The target is an abortive infection protein-like C-terminal domain-containing protein from Alphaproteobacteria.

Target sequence: MSLEDTVKRLGLSGVDTEIRRALSQVETDPHAAAQYAANVLEATLKAYLEKKKETFNSNDTLSDLWKTASGLIGLRPVDWDNKDLKKIASGLNNIVDGIMHLRNKKSTAHGRSEEEIRNFVIKPRHARLAIHSAHTVSAYILELM

Starting minibinder sequence: NDDDKDFEILVAFAEGAYLFLAFYVLSNLKSGLSEEELEKFFKEHTKAIEEFFEEEEEDKKKKKN

Computed backbone of the complex, before any changes:
Amino acid sequence: MSLEDTVKRLGLSGVDTEIRRALSQVETDPHAAAQYAANVLEATLKAYLEKKKETFNSNDTLSDLWKTASGLIGLRPVDWDNKDLKKIASGLNNIVDGIMHLRNKKSTAHGRSEEEIRNFVIKPRHARLAIHSAHTVSAYILELM
Amino acid sequence: NDDDKDFEILVAFAEGAYLFLAFYVLSNLKSGLSEEELEKFFKEHTKAIEEFFEEEEEDKKKKKN
């Protein structure tokens, strides 16, 4: 069963299970754990958009999906009048940007050079940040479904 | 400098994570978690954010030395 199917059929309990699986990999393979967090959030966004009967392209990045979903939910900084709520909305954008940064920066599956890998190595602390952040955002989105 | 840009992105990431975590917990929007589950959720996620900042500071000191 795909991550998207897991999210659609099991909701938060399915996401919670996948988050725990990602956490179990943090010490042995933090790069893979961080990528798995990105995949969980991506699956949640796709499930949300499908529930709202919105189209998205198979080539859409996490950022593309977020742009569409955040506009529908009303979670963009421009959607808020309160200064503190604008900061929270901006923080959401920073979460998505950070998860994308980690996924794009250290993909060894694409044959990155040894020098590129040594310049920035994803460590357990980065994976934990990505996993827990993806968990929080996914939980919130699922409550809106 | 790529290291400085990575640091700025990750700090903004961690700060955003903390703000949204606080918002999520305080909003109390969900019906699927008890107060005890929310407390555990908050503690686990804040611990990850605190560890991020502590370990980033330690690594920055090592690079300066």

All structures and binding effects described here are computed rather than measured, and may be mistaken.

## Step 1: Asp3 to Ser

Between the starting design and the Asp3 to Ser variant, neither is predicted to be the better binder. Asp3, early in the binder's first helix, only grazes the target's Asn119, and serine makes no lasting contact, so little seems to be at stake. The starting design remains the current lead.

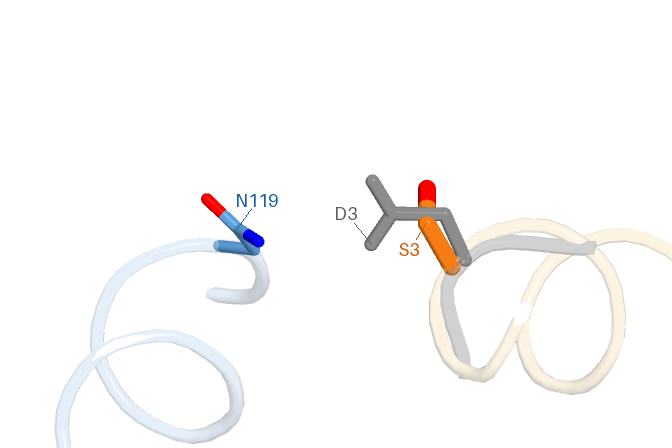
Asp3 to Ser near the target's Asn119, with the old side chain in gray, the new one in orange and target residues in blue. Here and below, any dashes link polar atoms that lie close in one sampled model; the discussion ignores those that don't recur across predictions.

## Step 2: Leu21 to Ala

In silico, changing Leu21 to Ala makes affinity decline sharply. Both side chains merely brush the target's Thr136, although the binder's His45 loses a hydrogen bond to the target's His132. The direct contacts do not explain so large a loss; leucine may support the binder's own fold.

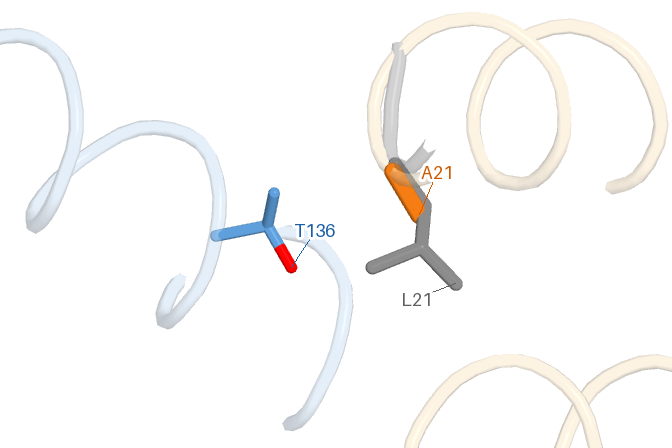
Leu21 to Ala beside the target's Thr136.

## Step 3: Gly16 to Asn

The computed verdict on Gly16 to Asn is strongly detrimental. Glycine in the first helix lightly touches the target's Gly91 and Ile95, whereas asparagine presses against both and against Asn94. The binder's Ala12 meanwhile loses its contact with that Asn94. Despite the added contacts, the helices probably lie too close here to accommodate a polar side chain comfortably.

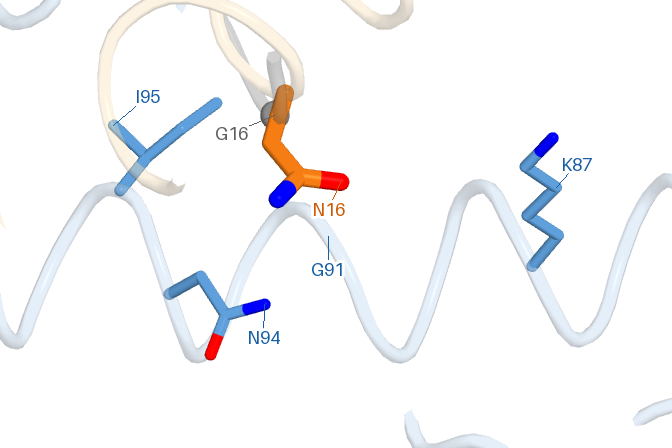
Gly16 to Asn with the target's Lys87, Gly91, Asn94 and Ile95.

## Step 4: Ala14 to Phe

According to the model, Ala14 to Phe probably lowers affinity a great deal. Alanine rests against the target's Leu129, and the variant cannot be placed reliably on the target. A space suited to a methyl group plausibly has no room for a ring.

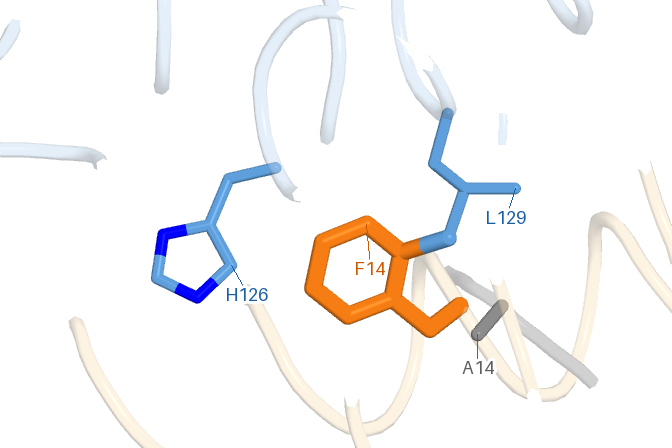
Ala14 to Phe with the target's His126 and Leu129.

## Step 5: Phe41 to Lys

Of the current lead and the Phe41 to Lys variant, the lead is predicted to bind better. Phe41, in the second helix, lies against the target's His135 and Thr136. Lysine hydrogen-bonds to both but packs only on Thr136, and the binder's His45 switches its hydrogen bonds from the target's His132 and His135 to Ser133 and Thr136. The new bonds appear to be poor compensation for the nonpolar ring.

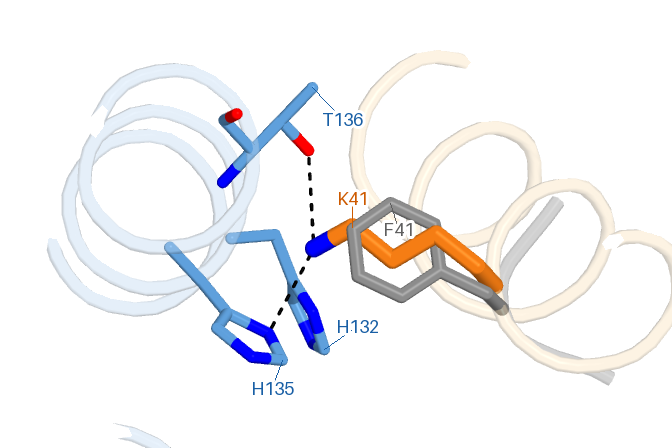
Phe41 to Lys with the target's His132, His135 and Thr136.

## Step 6: Ala17 to Glu

With Ala17 changed to Glu, modelled affinity falls steeply. Alanine sits against the target's Ile95, while the variant yields no trustworthy binding arrangement. Glutamate would likely force both bulk and an unpaired charge into a tight, nonpolar site.

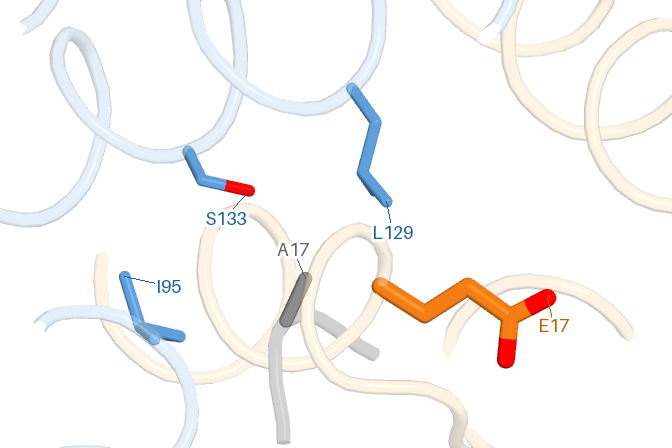
Ala17 to Glu, with the variant laid onto the earlier design's pose, near the target's Ile95, Leu129 and Ser133.

## Step 7: Tyr24 to Met

Tyr24 to Met is judged highly detrimental to predicted binding. Tyrosine spans the target's Thr136, Ala139 and Tyr140 and hydrogen-bonds to Glu143. Methionine keeps only the Thr136 contact, and the binder's His45 again changes partners. The site seems to reward a broad ring with a polar tip, and methionine offers neither.

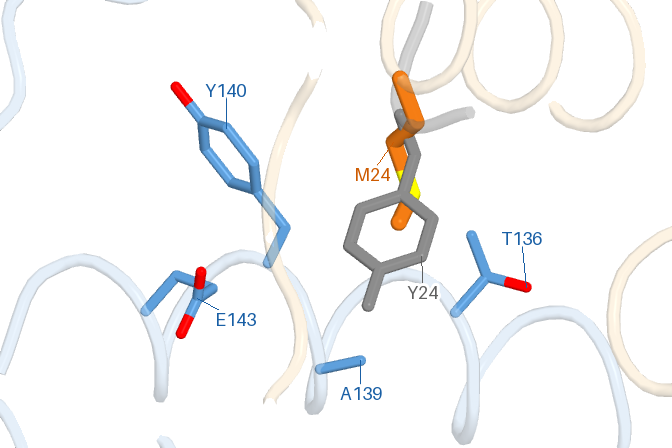
Tyr24 to Met with the target's Thr136, Ala139, Tyr140 and Glu143.

## Step 8: Asp59 to Glu

The model suggests that Asp59 to Glu does not alter affinity. Aspartate, late in the second helix, forms salt bridges with the target's Lys123 and Arg125, and glutamate retains only the latter. The Lys123 pairing appears dispensable, and the change is not kept.

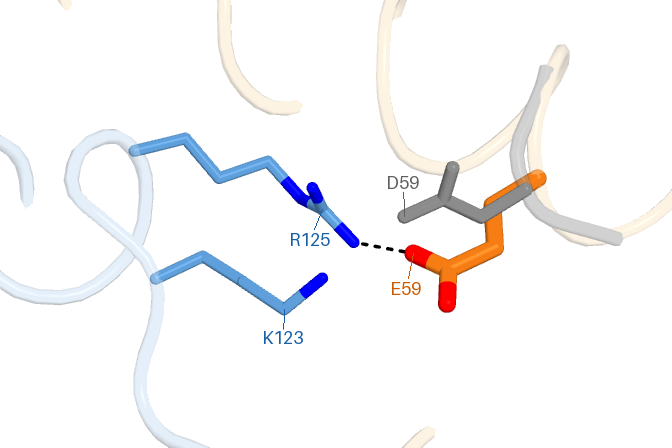
Asp59 to Glu with the target's Lys123 and Arg125.

## Step 9: Val11 to Met

Of the current lead and the Val11 to Met variant, the variant is the better predicted binder. Neither side chain has a steady contact with the target. Elsewhere, the binder's Glu44 gains packing on the target's His132, while its Ala48 and Glu55 lose contacts with the target's Arg128. These shifts do not clearly explain the gain, though methionine's greater helix propensity may steady the first helix. The variant becomes the current lead.

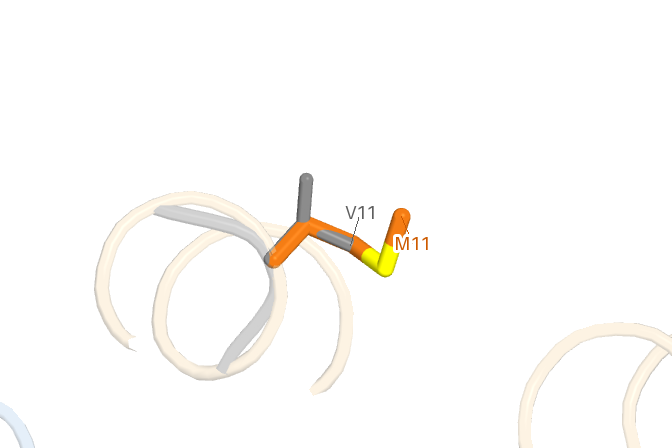
Val11 to Met, with no target residue close enough to be drawn.

## Step 10: Phe41 to His

In silico, Phe41 to His lowers affinity relative to the new lead. Histidine preserves the packing on the target's His135 and Thr136 and adds hydrogen bonds to both, yet the binder's His45 rearranges as it did with lysine. A ring alone is apparently insufficient, and polarity here may disturb the neighbouring hydrogen bonds.

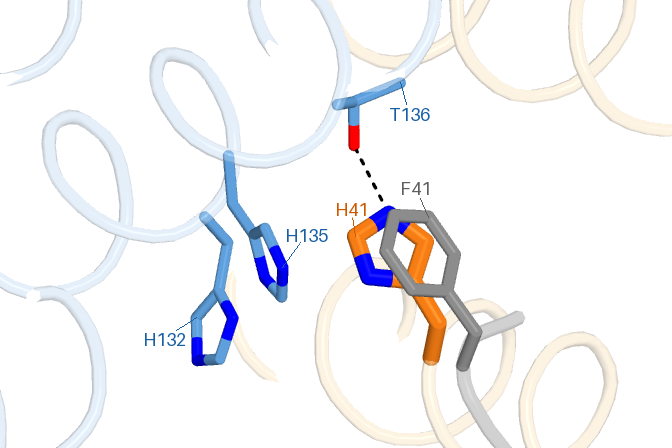
Phe41 to His with the target's His132, His135 and Thr136.

## Step 11: Glu37 to Lys

The computed verdict on Glu37 to Lys is inconsequential. This second-helix position has no stable target contact with either charge. The binder's Tyr24 and Asn28 gain hydrogen bonds to the target's Glu143, while its Leu29 and Leu33 lose packing, and these shifts may cancel. Glu37 stays.

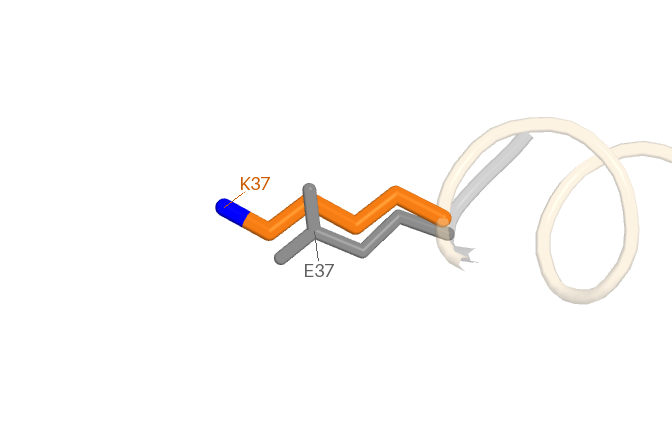
Glu37 to Lys, with no target residue close enough to be drawn.

## Step 12: Phe23 to Met

By the model's estimate, Phe23 to Met probably weakens binding. Both residues lie against the target's Ile88 and Tyr140, so the contacts alone do not explain the decline. A flat, rigid ring may cover this hydrophobic patch better than a flexible chain.

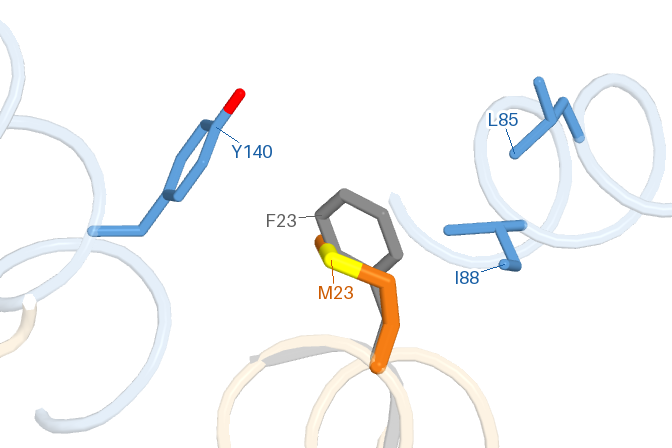
Phe23 to Met with the target's Leu85, Ile88 and Tyr140.

## Step 13: Asp6 to Gln

Neither the current lead nor the Asp6 to Gln variant is expected to bind better than the other. Aspartate hydrogen-bonds to the target's His101, pairs with Lys105 and rests on Phe120. Glutamine gives up both polar interactions but packs against His101 and Phe120, apparently an even exchange. Asp6 is retained.

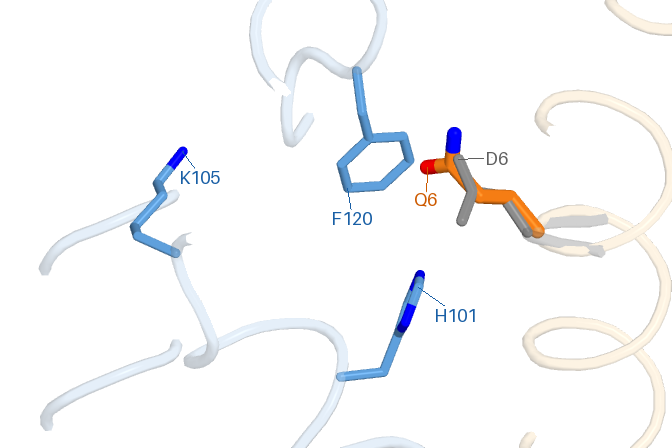
Asp6 to Gln with the target's His101, Lys105 and Phe120.

## Step 14: Phe41 to Arg

Modelled affinity declines when Phe41 is changed to Arg. Arginine leaves the target's Thr136, packs on Leu12 and His135, hydrogen-bonds to His135 and forms a salt bridge with Asp16. However, the binder's Glu37 now sits near that like-charged aspartate, and its His45 again loses its hydrogen bonds to the target's His132. Every polar replacement tried here disrupts that pairing, which suggests a preference for a nonpolar side chain.

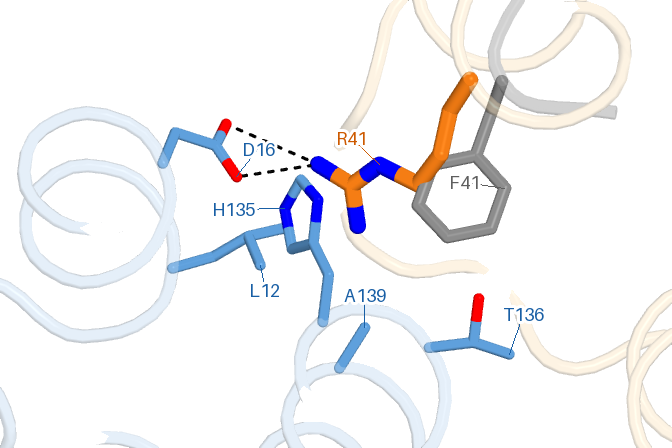
Phe41 to Arg with the target's Leu12, Asp16, His135, Thr136 and Ala139.

## Step 15: Leu10 to Phe

Leu10 to Phe is judged inconsequential for predicted binding. Leucine contacts the target's Leu102, Phe120 and His126, and phenylalanine keeps these and adds His101. The site seems to have room for a larger hydrophobic residue without rewarding it, so Leu10 remains.

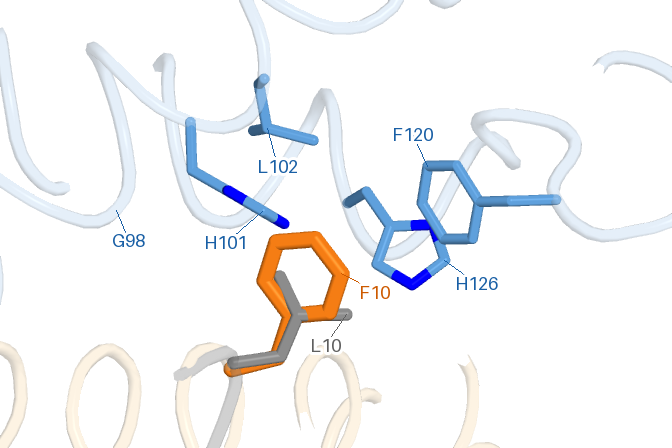
Leu10 to Phe with the target's Gly98, His101, Leu102, Phe120 and His126.

## Step 16: Leu33 to Lys

According to the model, Leu33 to Lys probably boosts affinity. In the loop between the binder's helices, leucine touches the target's Leu12, whereas lysine forms a salt bridge with Glu143. The binder's Tyr24 also gains a hydrogen bond and packing with that glutamate, while its Leu29 leaves the target's Tyr140. A complementary charge likely suits this edge of the interface better than a hydrophobic contact. Lys33 joins Met11 in the current lead.

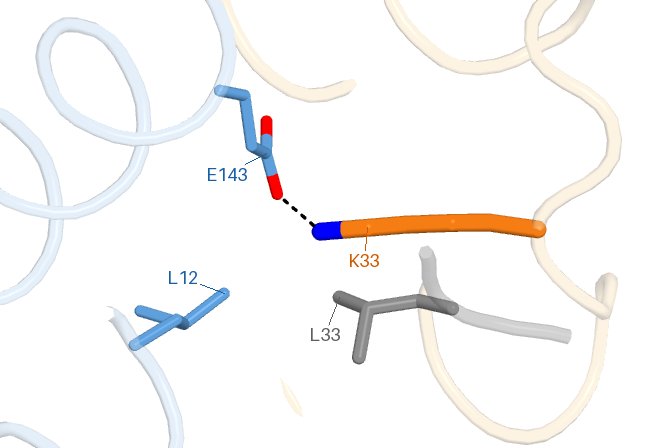
Leu33 to Lys, with the old binder laid onto the new pose, near the target's Leu12 and Glu143.

## Step 17: Lys60 to Tyr

Of the current lead and the Lys60 to Tyr variant, the variant is expected to bind better. Neither residue, near the end of the second helix, holds a contact with the target. The binder's Glu55 gains a salt bridge with the target's Arg125, and its Phe13 loses contact with the target's Ser133. Removing a positive charge near a basic patch may help, but the cause is uncertain. Tyr60 is carried forward.

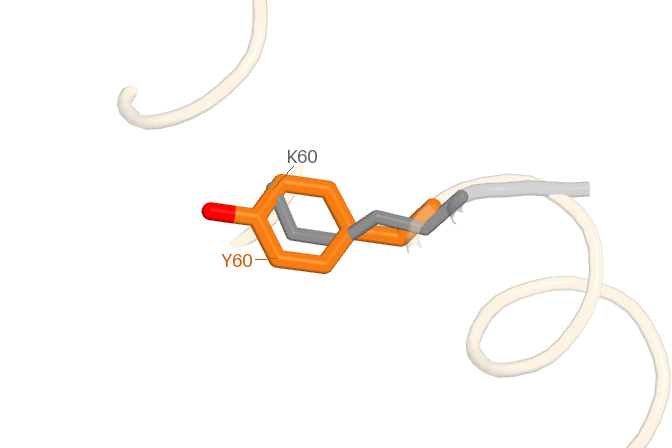
Lys60 to Tyr, with no target residue close enough to be drawn.

## Step 18: Phe23 to Leu

In silico, Phe23 to Leu reduces affinity. Leucine keeps the contact with the target's Ile88 but no longer reaches Tyr140, and the binder's Glu55 loses its new salt bridge. Together with the methionine result, this suggests that the patch prefers an aromatic ring to hydrophobicity alone.

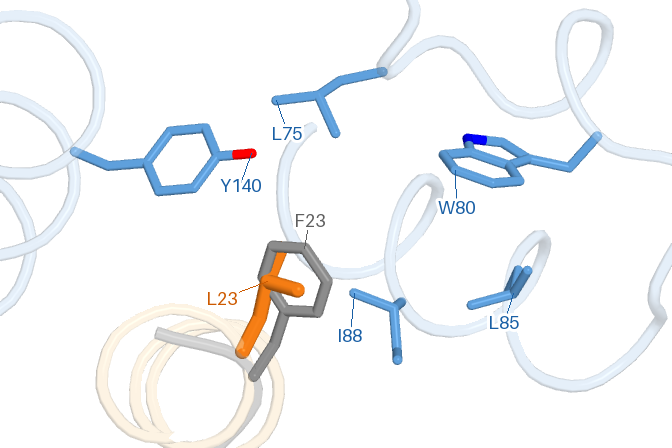
Phe23 to Leu with the target's Leu75, Trp80, Leu85, Ile88 and Tyr140.

## Step 19: Asp59 to Trp

The computed verdict on Asp59 to Trp is neutral. Tryptophan forfeits the salt bridges to the target's Lys123 and Arg125 and only skims the arginine. As the glutamate variant hinted, these pairings seem to contribute little, perhaps because water competes for them. The current lead is unchanged.

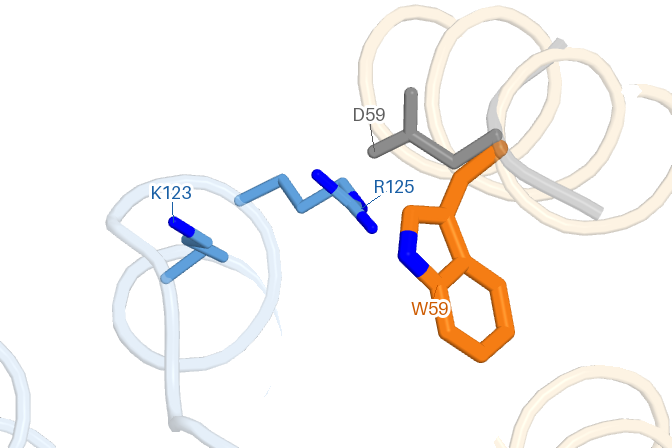
Asp59 to Trp with the target's Lys123 and Arg125.

## The resulting design

The best design combines Val11 to Met, Leu33 to Lys and Lys60 to Tyr. It is predicted to bind far better than the starting design, with a confidently modelled interface.

Final sequence: NDDDKDFEILMAFAEGAYLFLAFYVLSNLKSGKSEEELEKFFKEHTKAIEEFFEEEEEDYKKKKN

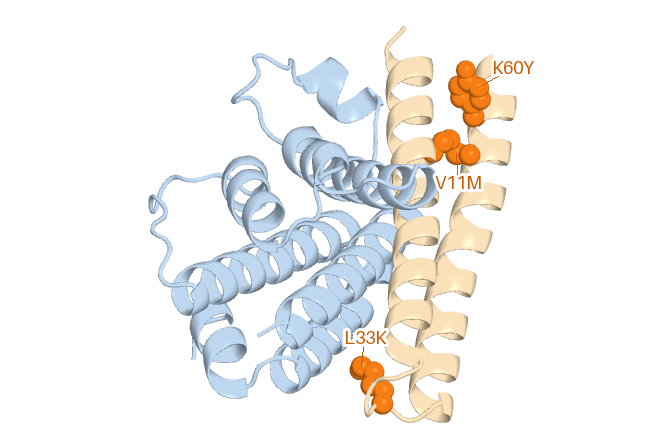
The whole final complex, with the target in pale blue, the binder in pale orange and the side chains that differ from the start as orange spheres.

## What the target asks of a binder

The predictions favor a closely fitted, largely nonpolar interface. On the binder, Phe23 covers the target's Ile88 and Tyr140, Tyr24 reaches from the target's Thr136 to Glu143, and Phe41 lies on the target's His135 and Thr136. Each outperforms every replacement tried. The binder's Phe13, Phe20, His45 and Phe52 also make broad contacts, although their importance is untested.

Where the first helix approaches the target's Gly91, Ile95 and Leu129, the predictions favor the binder's small Ala14, Gly16 and Ala17. They also favor keeping its Leu21, despite that residue's slight contact. At the margin, a lysine at binder position 33 complements the target's Glu143, and Met11 and Tyr60 appear to help indirectly. Binder positions 3, 6, 10, 37 and 59 tolerate the changes tried.

The predictions argue against adding bulk or charge at the tight positions, replacing the rings at binder positions 23 and 24 with aliphatic chains, and trading the nonpolar ring at position 41 for extra hydrogen bonds or a salt bridge.